# Fitting a minibinder to a DUF397 domain-containing protein

The site on this DUF397 domain-containing protein poses a problem of mixed chemistry. Its strands and helices present aliphatic and aromatic side chains, interspersed with asparagines and charged groups. An 81-residue minibinder had to cover the nonpolar surface while accommodating those polar neighbours. Every structure and binding effect described here was computed, not measured.

Target sequence: MLKTYNGMPATELRGARWHKSRRSNSQGNCVEMAELPGGAVAMRNSRYPEGPALIYTRPEIRALILGAKEGDFDPLIAAN

Starting binder: DKKMIKLTKKVFKKLNKGFAKIAKKNFGFSDETIEEVMDYAYPLAVAMGAGEYEENEEEDIKLFFLFVLYAAANDIKKRLQ

Backbone model:
């Protein structure tokens, strides 16, 4: 069993079941996520499934999701 | 008609200029620390394969960058503690 860290190869997360957003096309740079034991979440680029993965603890991913629901990330969508 | 955008550090920071508000609200980061997060996140995004993208993917790739920036911010937060 390997410890997880940001930048680890996604292939080292053996047994991970990766899920892509419904809004993603199959060829673009899309977020894919996998739940890990203990509730952590891994993320990779769907276009590069063997590349580096990022790891979020459950509190970290929860904060990101709830922040999105509260509009915290709307400035990143704003055109300018 | 497809235009490819190369992700330089300048382009990355411009696309994600709105991250400053997020970093201050969610992490309490100074402007200096936000710059460190950007400098850390950019090569990570490139290593993950986002060094090039189609111009018409801009809104979709912003979500990808948000995830990268959030992970980078979490790493920097740990280093400051």
């Amino acid at each position: 069993m390997l410890k997880t860290y940001n930048g680890m190869p996604a292939t080292e997360l053996r047994g991970a079941r990766w899920h892509k957003s419904r809004r993603s096309n199959s060829q673009g740079n899309c977020v894919e996520m996998a739940e890990l034991p203990g509730g952590a979440v891994a993320m990779r680029n769907s276009r590069y499934p063997e590349g580096p993965a990022l790891i979020y603890t459950r509190p970290e991913i929860r904060a990101l999701i709830l922040g999105a629901k509260e509009g915290d990330f709307d400035p990143l969508i704003a055109a300018n | 008609d497809k235009k490819m955008i190369k992700l330089t550090k300048k382009v990355f920071k411009k696309l994600n200029k709105g991250f400053a508000k997020i970093a201050k609200k969610n992490f309490g980061f100074s402007d200096e620390t936000i710059e460190e997060v950007m400098d850390y996140a950019y090569p990570l995004a490139v290593a993950m394969g986002a060094g090039e993208y189609e111009e018409n993917e801009e809104e979709d790739i912003k979500l990808f960058f948000l995830f990268v920036l959030y992970a980078a911010a979490n790493d920097i937060k740990k280093r400051l503690q």

The starting binder laid its third helix across the target's Val31, Met43, Leu54, Tyr56 and Leu64. Its second helix met the target around Pro52, and its first reached Phe73 and Leu76. Each candidate was compared with the reference, the best design up to that point. Swaps always refer to binder residues.

## 1. Ala47Gly

Ala47Gly left predicted affinity unchanged. Alanine in the second helix only grazed the target's Pro52, as did glycine, so the methyl group probably contributed little. The starting binder remained the reference.

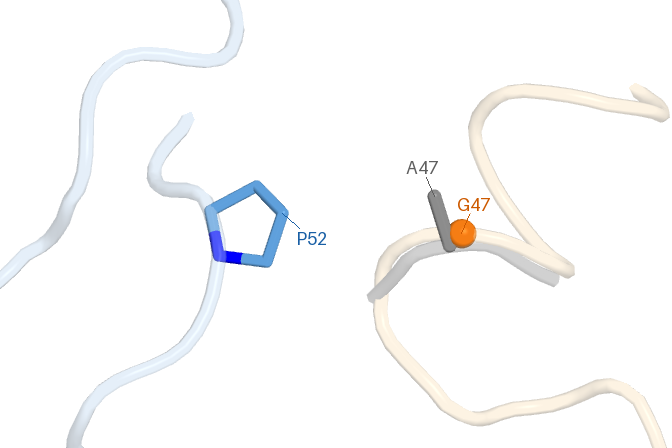
Ala47Gly beside target Pro52, with the old side chain gray, the new one orange and target residues blue. Throughout, dashed lines are the polar contacts of just the one model drawn; a bond that most other predictions lack is treated as absent in the text.

## 2. Glu52Leu and Phe64Tyr

With Glu52Leu and Phe64Tyr, predicted binding was weaker. Leu52, on a binder strand, gained packing against the target's Cys30, and Tyr64 kept phenylalanine's partners, Val31, Met43 and Asn45. However, binder Met48 lost the target's Met43 and Arg44. That loss may have mattered, but neither swap could be blamed individually, and both were dropped.

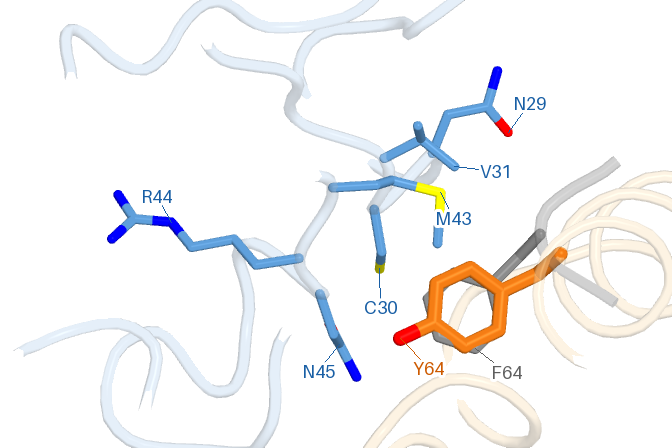
Phe64Tyr with target Val31, Met43 and Asn45.

## 3. Phe67Leu

Phe67Leu was predicted to be harmless. In the middle of the third helix, leucine retained packing on the target's Val31, Met33, Met43 and Tyr56, plus the backbone hydrogen bond to Tyr56, although it lost Leu64. A smaller hydrophobe apparently sufficed, but with no advantage it was not adopted.

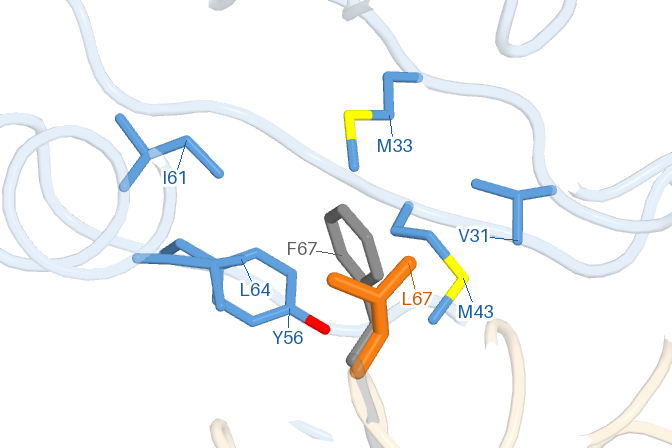
Phe67Leu among target Val31, Met33, Met43, Tyr56 and Leu64.

## 4. Ile22Arg

Predicted affinity decreased with Ile22Arg. Isoleucine had packed from the first helix onto the target's Phe73 and Leu76, whereas arginine merely brushed Asp72, Pro75 and Leu76. It formed no salt bridge with the aspartate, so hydrophobic packing seems to have been surrendered for little return. Ile22 stayed.

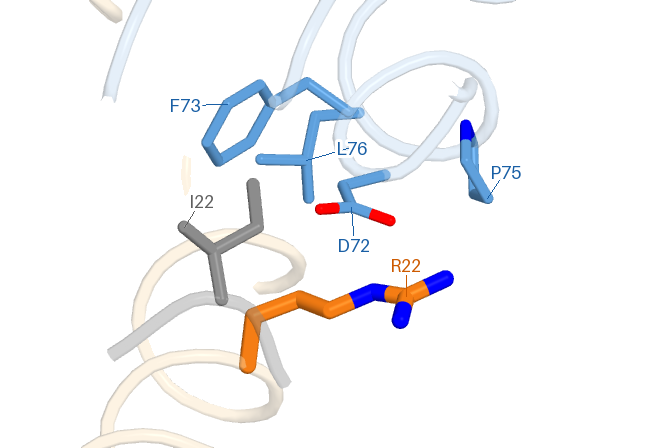
Ile22Arg near target Asp72, Phe73, Pro75 and Leu76.

## 5. Met48Arg and Ile61Pro

Met48Arg with Ile61Pro was predicted to be very harmful, and no reliable bound structure emerged. Met48 had lain against the target's Met43, Arg44, Pro52 and Leu54, and binder Ile61 against Asn29. Arginine would bring charge into a largely nonpolar patch, while proline could distort the third helix. Either might explain the result, and neither was kept.

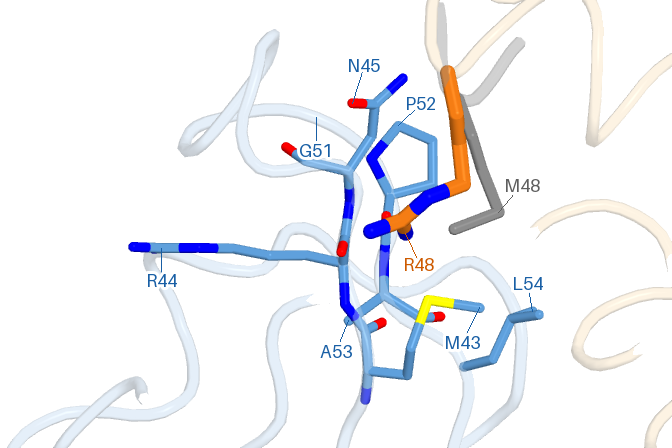
Met48Arg laid onto the reference pose, with target Met43, Arg44, Pro52 and Leu54.

## 6. Met48Glu

Met48Glu weakened predicted binding. Glutamate preserved the backbone hydrogen bond to the target's Asn45 and the packing on Pro52 and Leu54, but lost Met43 and Arg44. Binder Leu44 also slipped off Leu54. Despite the nearby arginine, this patch appeared to prefer an uncharged, greasy side chain, and methionine was retained.

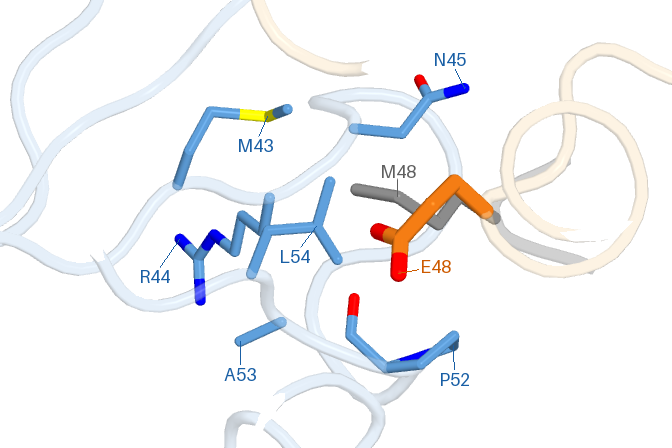
Met48Glu with target Met43, Arg44, Asn45, Pro52 and Leu54.

## 7. Phe19Asn and Phe67Tyr

Predicted affinity decreased sharply with Phe19Asn and Phe67Tyr, and the complex could not be modelled with confidence. Phe19 had only skimmed the target's Leu76, while Phe67 had been surrounded by hydrophobic target residues. Burying a hydroxyl there could be costly, but asparagine might equally have unsettled the binder's first helix. The pair was discarded.

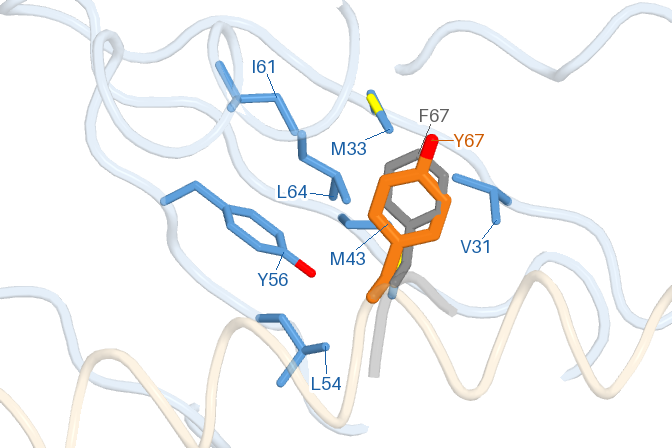
Phe67Tyr among target Val31, Met33, Met43, Tyr56 and Leu64.

## 8. Phe19His and Leu63Ile

Together, Phe19His and Leu63Ile made no appreciable difference to predicted binding. Histidine sat more firmly on the target's Leu76 than phenylalanine had, and isoleucine, like leucine, scarcely reached Val31. Position 19 thus seemed able to accept a polar ring. The reference stood.

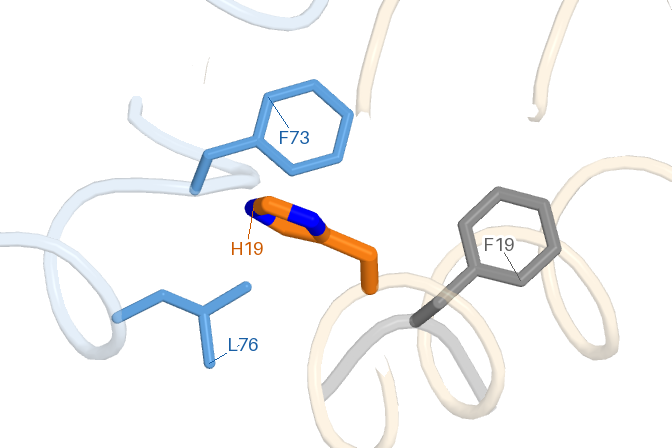
Phe19His beside target Phe73 and Leu76.

## 9. Ala50Gly and Glu57Asp

Ala50Gly and Glu57Asp were predicted to be harmless. The binder's loop residue 50 traded glancing contacts with the target's Asn29 and Asn45 for one with Tyr48, and residue 57 still skirted Gly28 and Asn29. Binder Met48 lost its backbone hydrogen bond and Leu44 its packing, at no evident cost. Neither swap was carried forward.

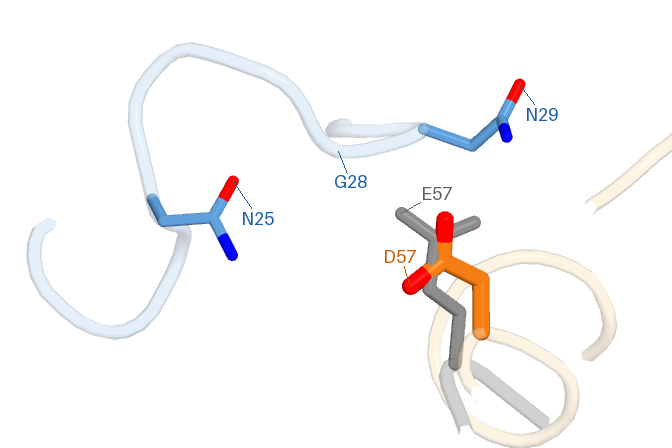
Glu57Asp near target Asn25, Gly28 and Asn29.

## 10. Lys17Asp

Lys17Asp had no effect on predicted affinity. Neither side chain made a lasting contact from the first helix to the target, which probably explains why reversing the charge mattered so little. Lysine remained.

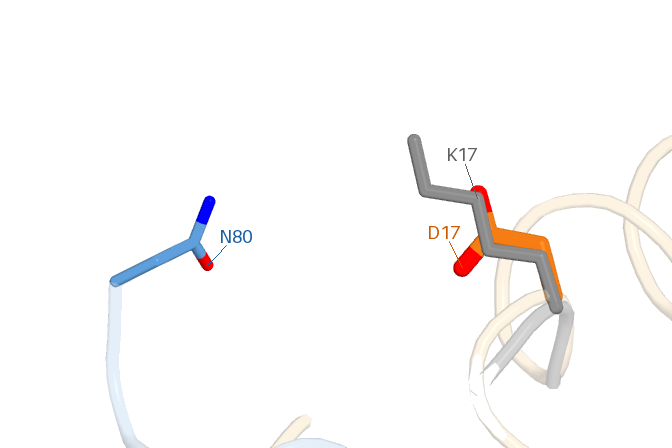
Lys17Asp with target Asn80.

## 11. Lys21Phe and Asp60Glu

Predicted binding held steady with Lys21Phe and Asp60Glu. Binder position 21 stayed clear of the target with either residue, and the longer acid at 60 added only a faint touch on the target's Ser26 to that on Asn29. Both positions looked peripheral, and the reference was unchanged.

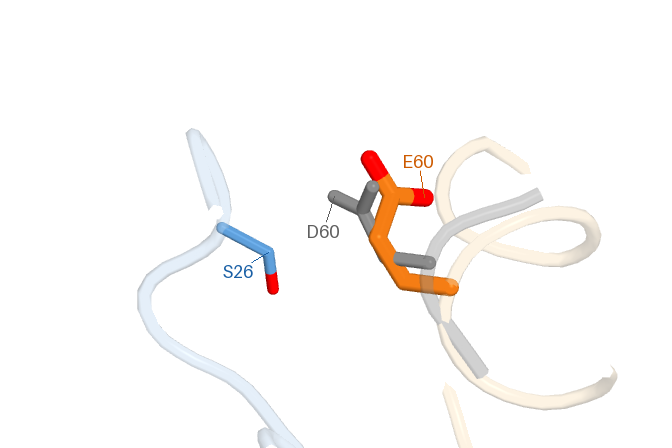
Asp60Glu near target Ser26.

## 12. Leu44Met and Phe64Met

Predicted affinity increased with Leu44Met and Phe64Met. Met44, in the second helix, kept leucine's contact with the target's Leu54 and added Asn6. Met64 retained Asn45 but exchanged Val31 and Met43 for Asn29. Elsewhere, binder Phe19 settled on Leu76, Leu63 settled on Val31, and Glu57 formed a salt bridge with the target's Arg47.

Flexible, unbranched side chains may have let the helices seat better, although the credit could not be divided between the swaps. This candidate became the reference.

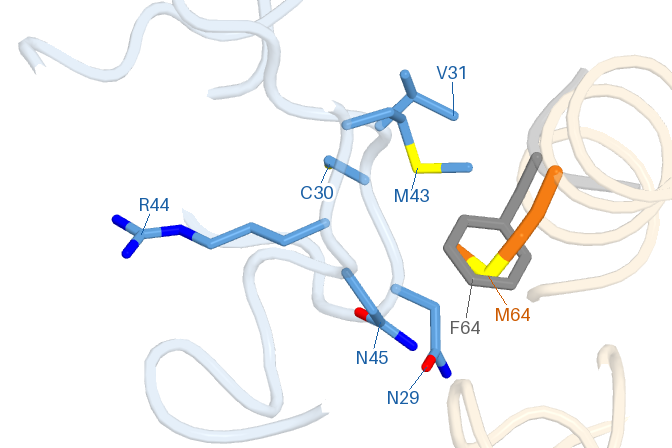
Phe64Met with target Asn29, Val31, Met43 and Asn45.

## 13. Glu57Asp

On the new reference, Glu57Asp was predicted to be harmless. The shorter acid kept the hydrogen bond to the target's Asn29 but lost the salt bridge to Arg47, suggesting that this ion pair was worth little. Glutamate stayed.

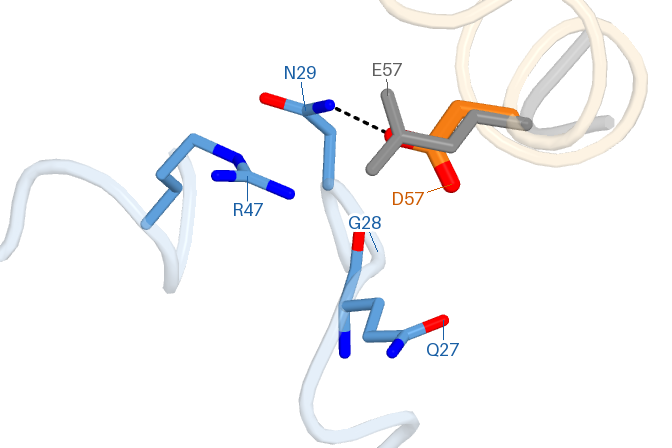
Glu57Asp with target Asn29 and Arg47.

## 14. Phe67Lys

Predicted binding was far weaker with Phe67Lys, which yielded no trustworthy docked arrangement. Phenylalanine had nestled among the target's Val31, Met33, Met43, Tyr56 and Leu64, none of which could neutralize an ammonium group. Since leucine had been tolerated, buried charge was a likelier cause than the missing ring. The swap was rejected.

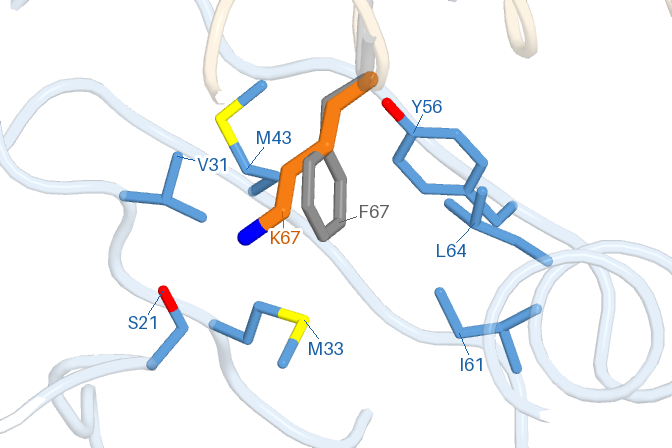
Phe67Lys laid onto the reference pose, among target Val31, Met33, Met43, Tyr56 and Leu64.

## 15. Met44Gln and Met64Trp

Met44Gln with Met64Trp greatly decreased predicted affinity. Glutamine hydrogen-bonded to the target's Asn6 but gave up Leu54. Tryptophan left Asn29 and spread over Val31, Arg44, Asn45 and Leu54, while binder Phe19, Met48 and Leu63 each lost a packing partner. The bulky indole may have displaced its neighbours, or the lost hydrophobe at 44 may have mattered more. Both methionines were kept.

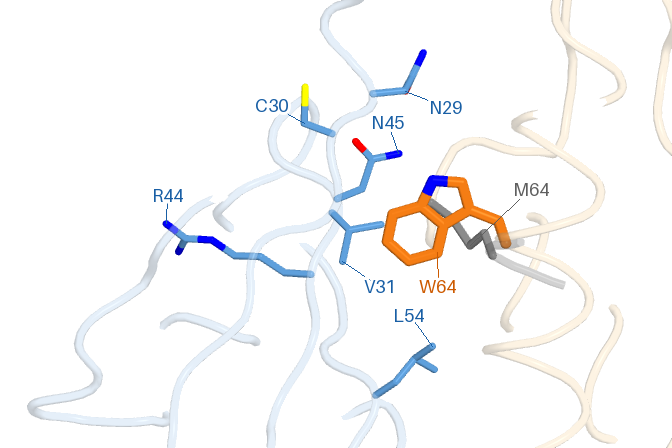
Met64Trp with target Asn29, Val31, Arg44, Asn45 and Leu54.

## 16. Phe19Tyr

Phe19Tyr left predicted binding where it was, and either ring rested on the target's Leu76. Farther away, binder Tyr70 gained Tyr56 and a hydrogen bond to the target's Glu60 backbone, but let go of Phe73. The reference did not change.

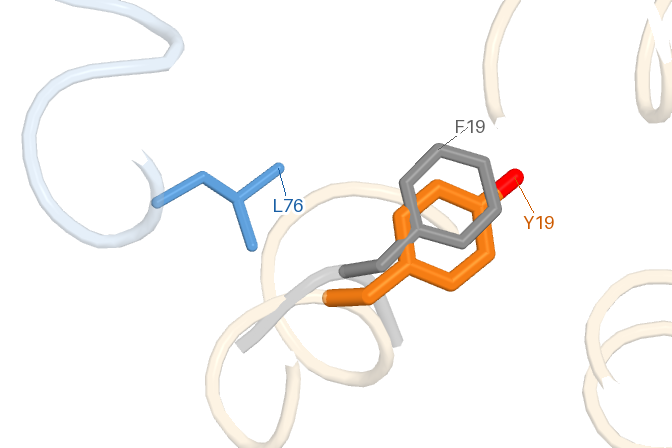
Phe19Tyr beside target Leu76.

## 17. Gly18Trp

Gly18Trp was predicted to be neutral. Tryptophan packed on the target's Leu76, which glycine had hardly reached, but binder Phe19 and Ile22 both lost that same residue. The new ring seemingly replaced existing packing more than it added any, and it was not retained.

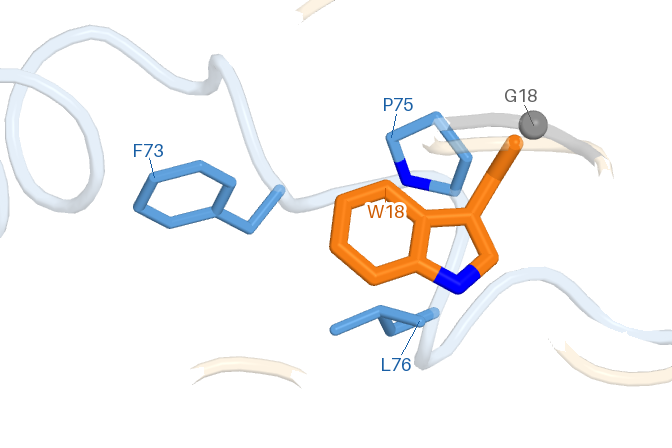
Gly18Trp with target Phe73, Pro75 and Leu76.

## 18. Tyr70Trp

Tyr70Trp was predicted to be helpful. From the third helix, tryptophan kept tyrosine's contacts with the target's Ala63, Leu64 and Phe73, while adding Tyr56 and a hydrogen bond to the Glu60 backbone. Binder Met64 also picked up Val31.

Tyrosine had made such a hydrogen bond in candidates 4 and 16 without any overall gain, so the advantage more plausibly came from the larger ring spanning all these partners at once. This candidate became the reference.

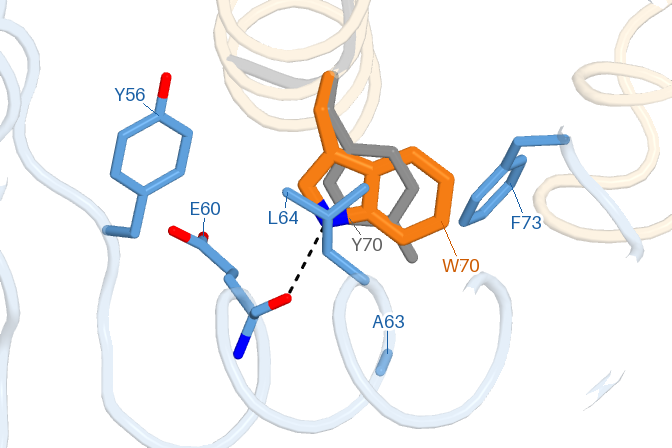
Tyr70Trp with target Tyr56, Glu60, Ala63, Leu64 and Phe73.

## What this target wants from a binder

The best design was candidate 18, carrying Leu44Met, Phe64Met and Tyr70Trp. Its interface was modelled with confidence, and its predicted binding was far stronger than the starting binder's.

Final binder: DKKMIKLTKKVFKKLNKGFAKIAKKNFGFSDETIEEVMDYAYPMAVAMGAGEYEENEEEDIKLMFLFVLWAAANDIKKRLQ

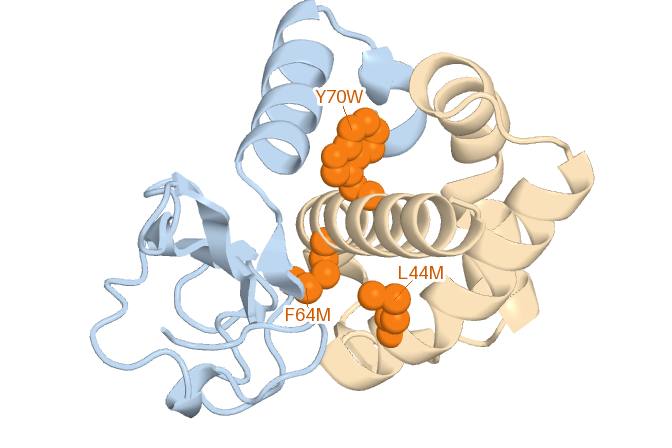
The final complex, with the target pale blue, the binder pale orange and the side chains that differ from the start as orange spheres.

The predictions favored a hydrophobic core along the binder's third helix: phenylalanine or leucine at 67, facing the target's Val31, Met33, Met43 and Tyr56, and tryptophan at 70, spanning Tyr56 to Phe73. On the flanks, they favored binder Ile22 against the target's Phe73 and Leu76, and Met48 against Met43, Pro52 and Leu54. Methionines at binder positions 44 and 64 were favored as a pair. Binder Asp75 and Lys78 supplied polar links to the target's Asn6 and Glu60, though their value was never tested.

The predictions argued most clearly against the charged replacements at binder positions 22, 48 and 67. Tyrosine at 67, tyrosine or tryptophan at 64, glutamine at 44 and proline at 61 were also suspect, but only on evidence from paired swaps. Changes at peripheral positions such as 17, 21, 47 and 57 offered no predicted gain. Overall, the predictions favored well-fitted nonpolar side chains that added packing without displacing their neighbours.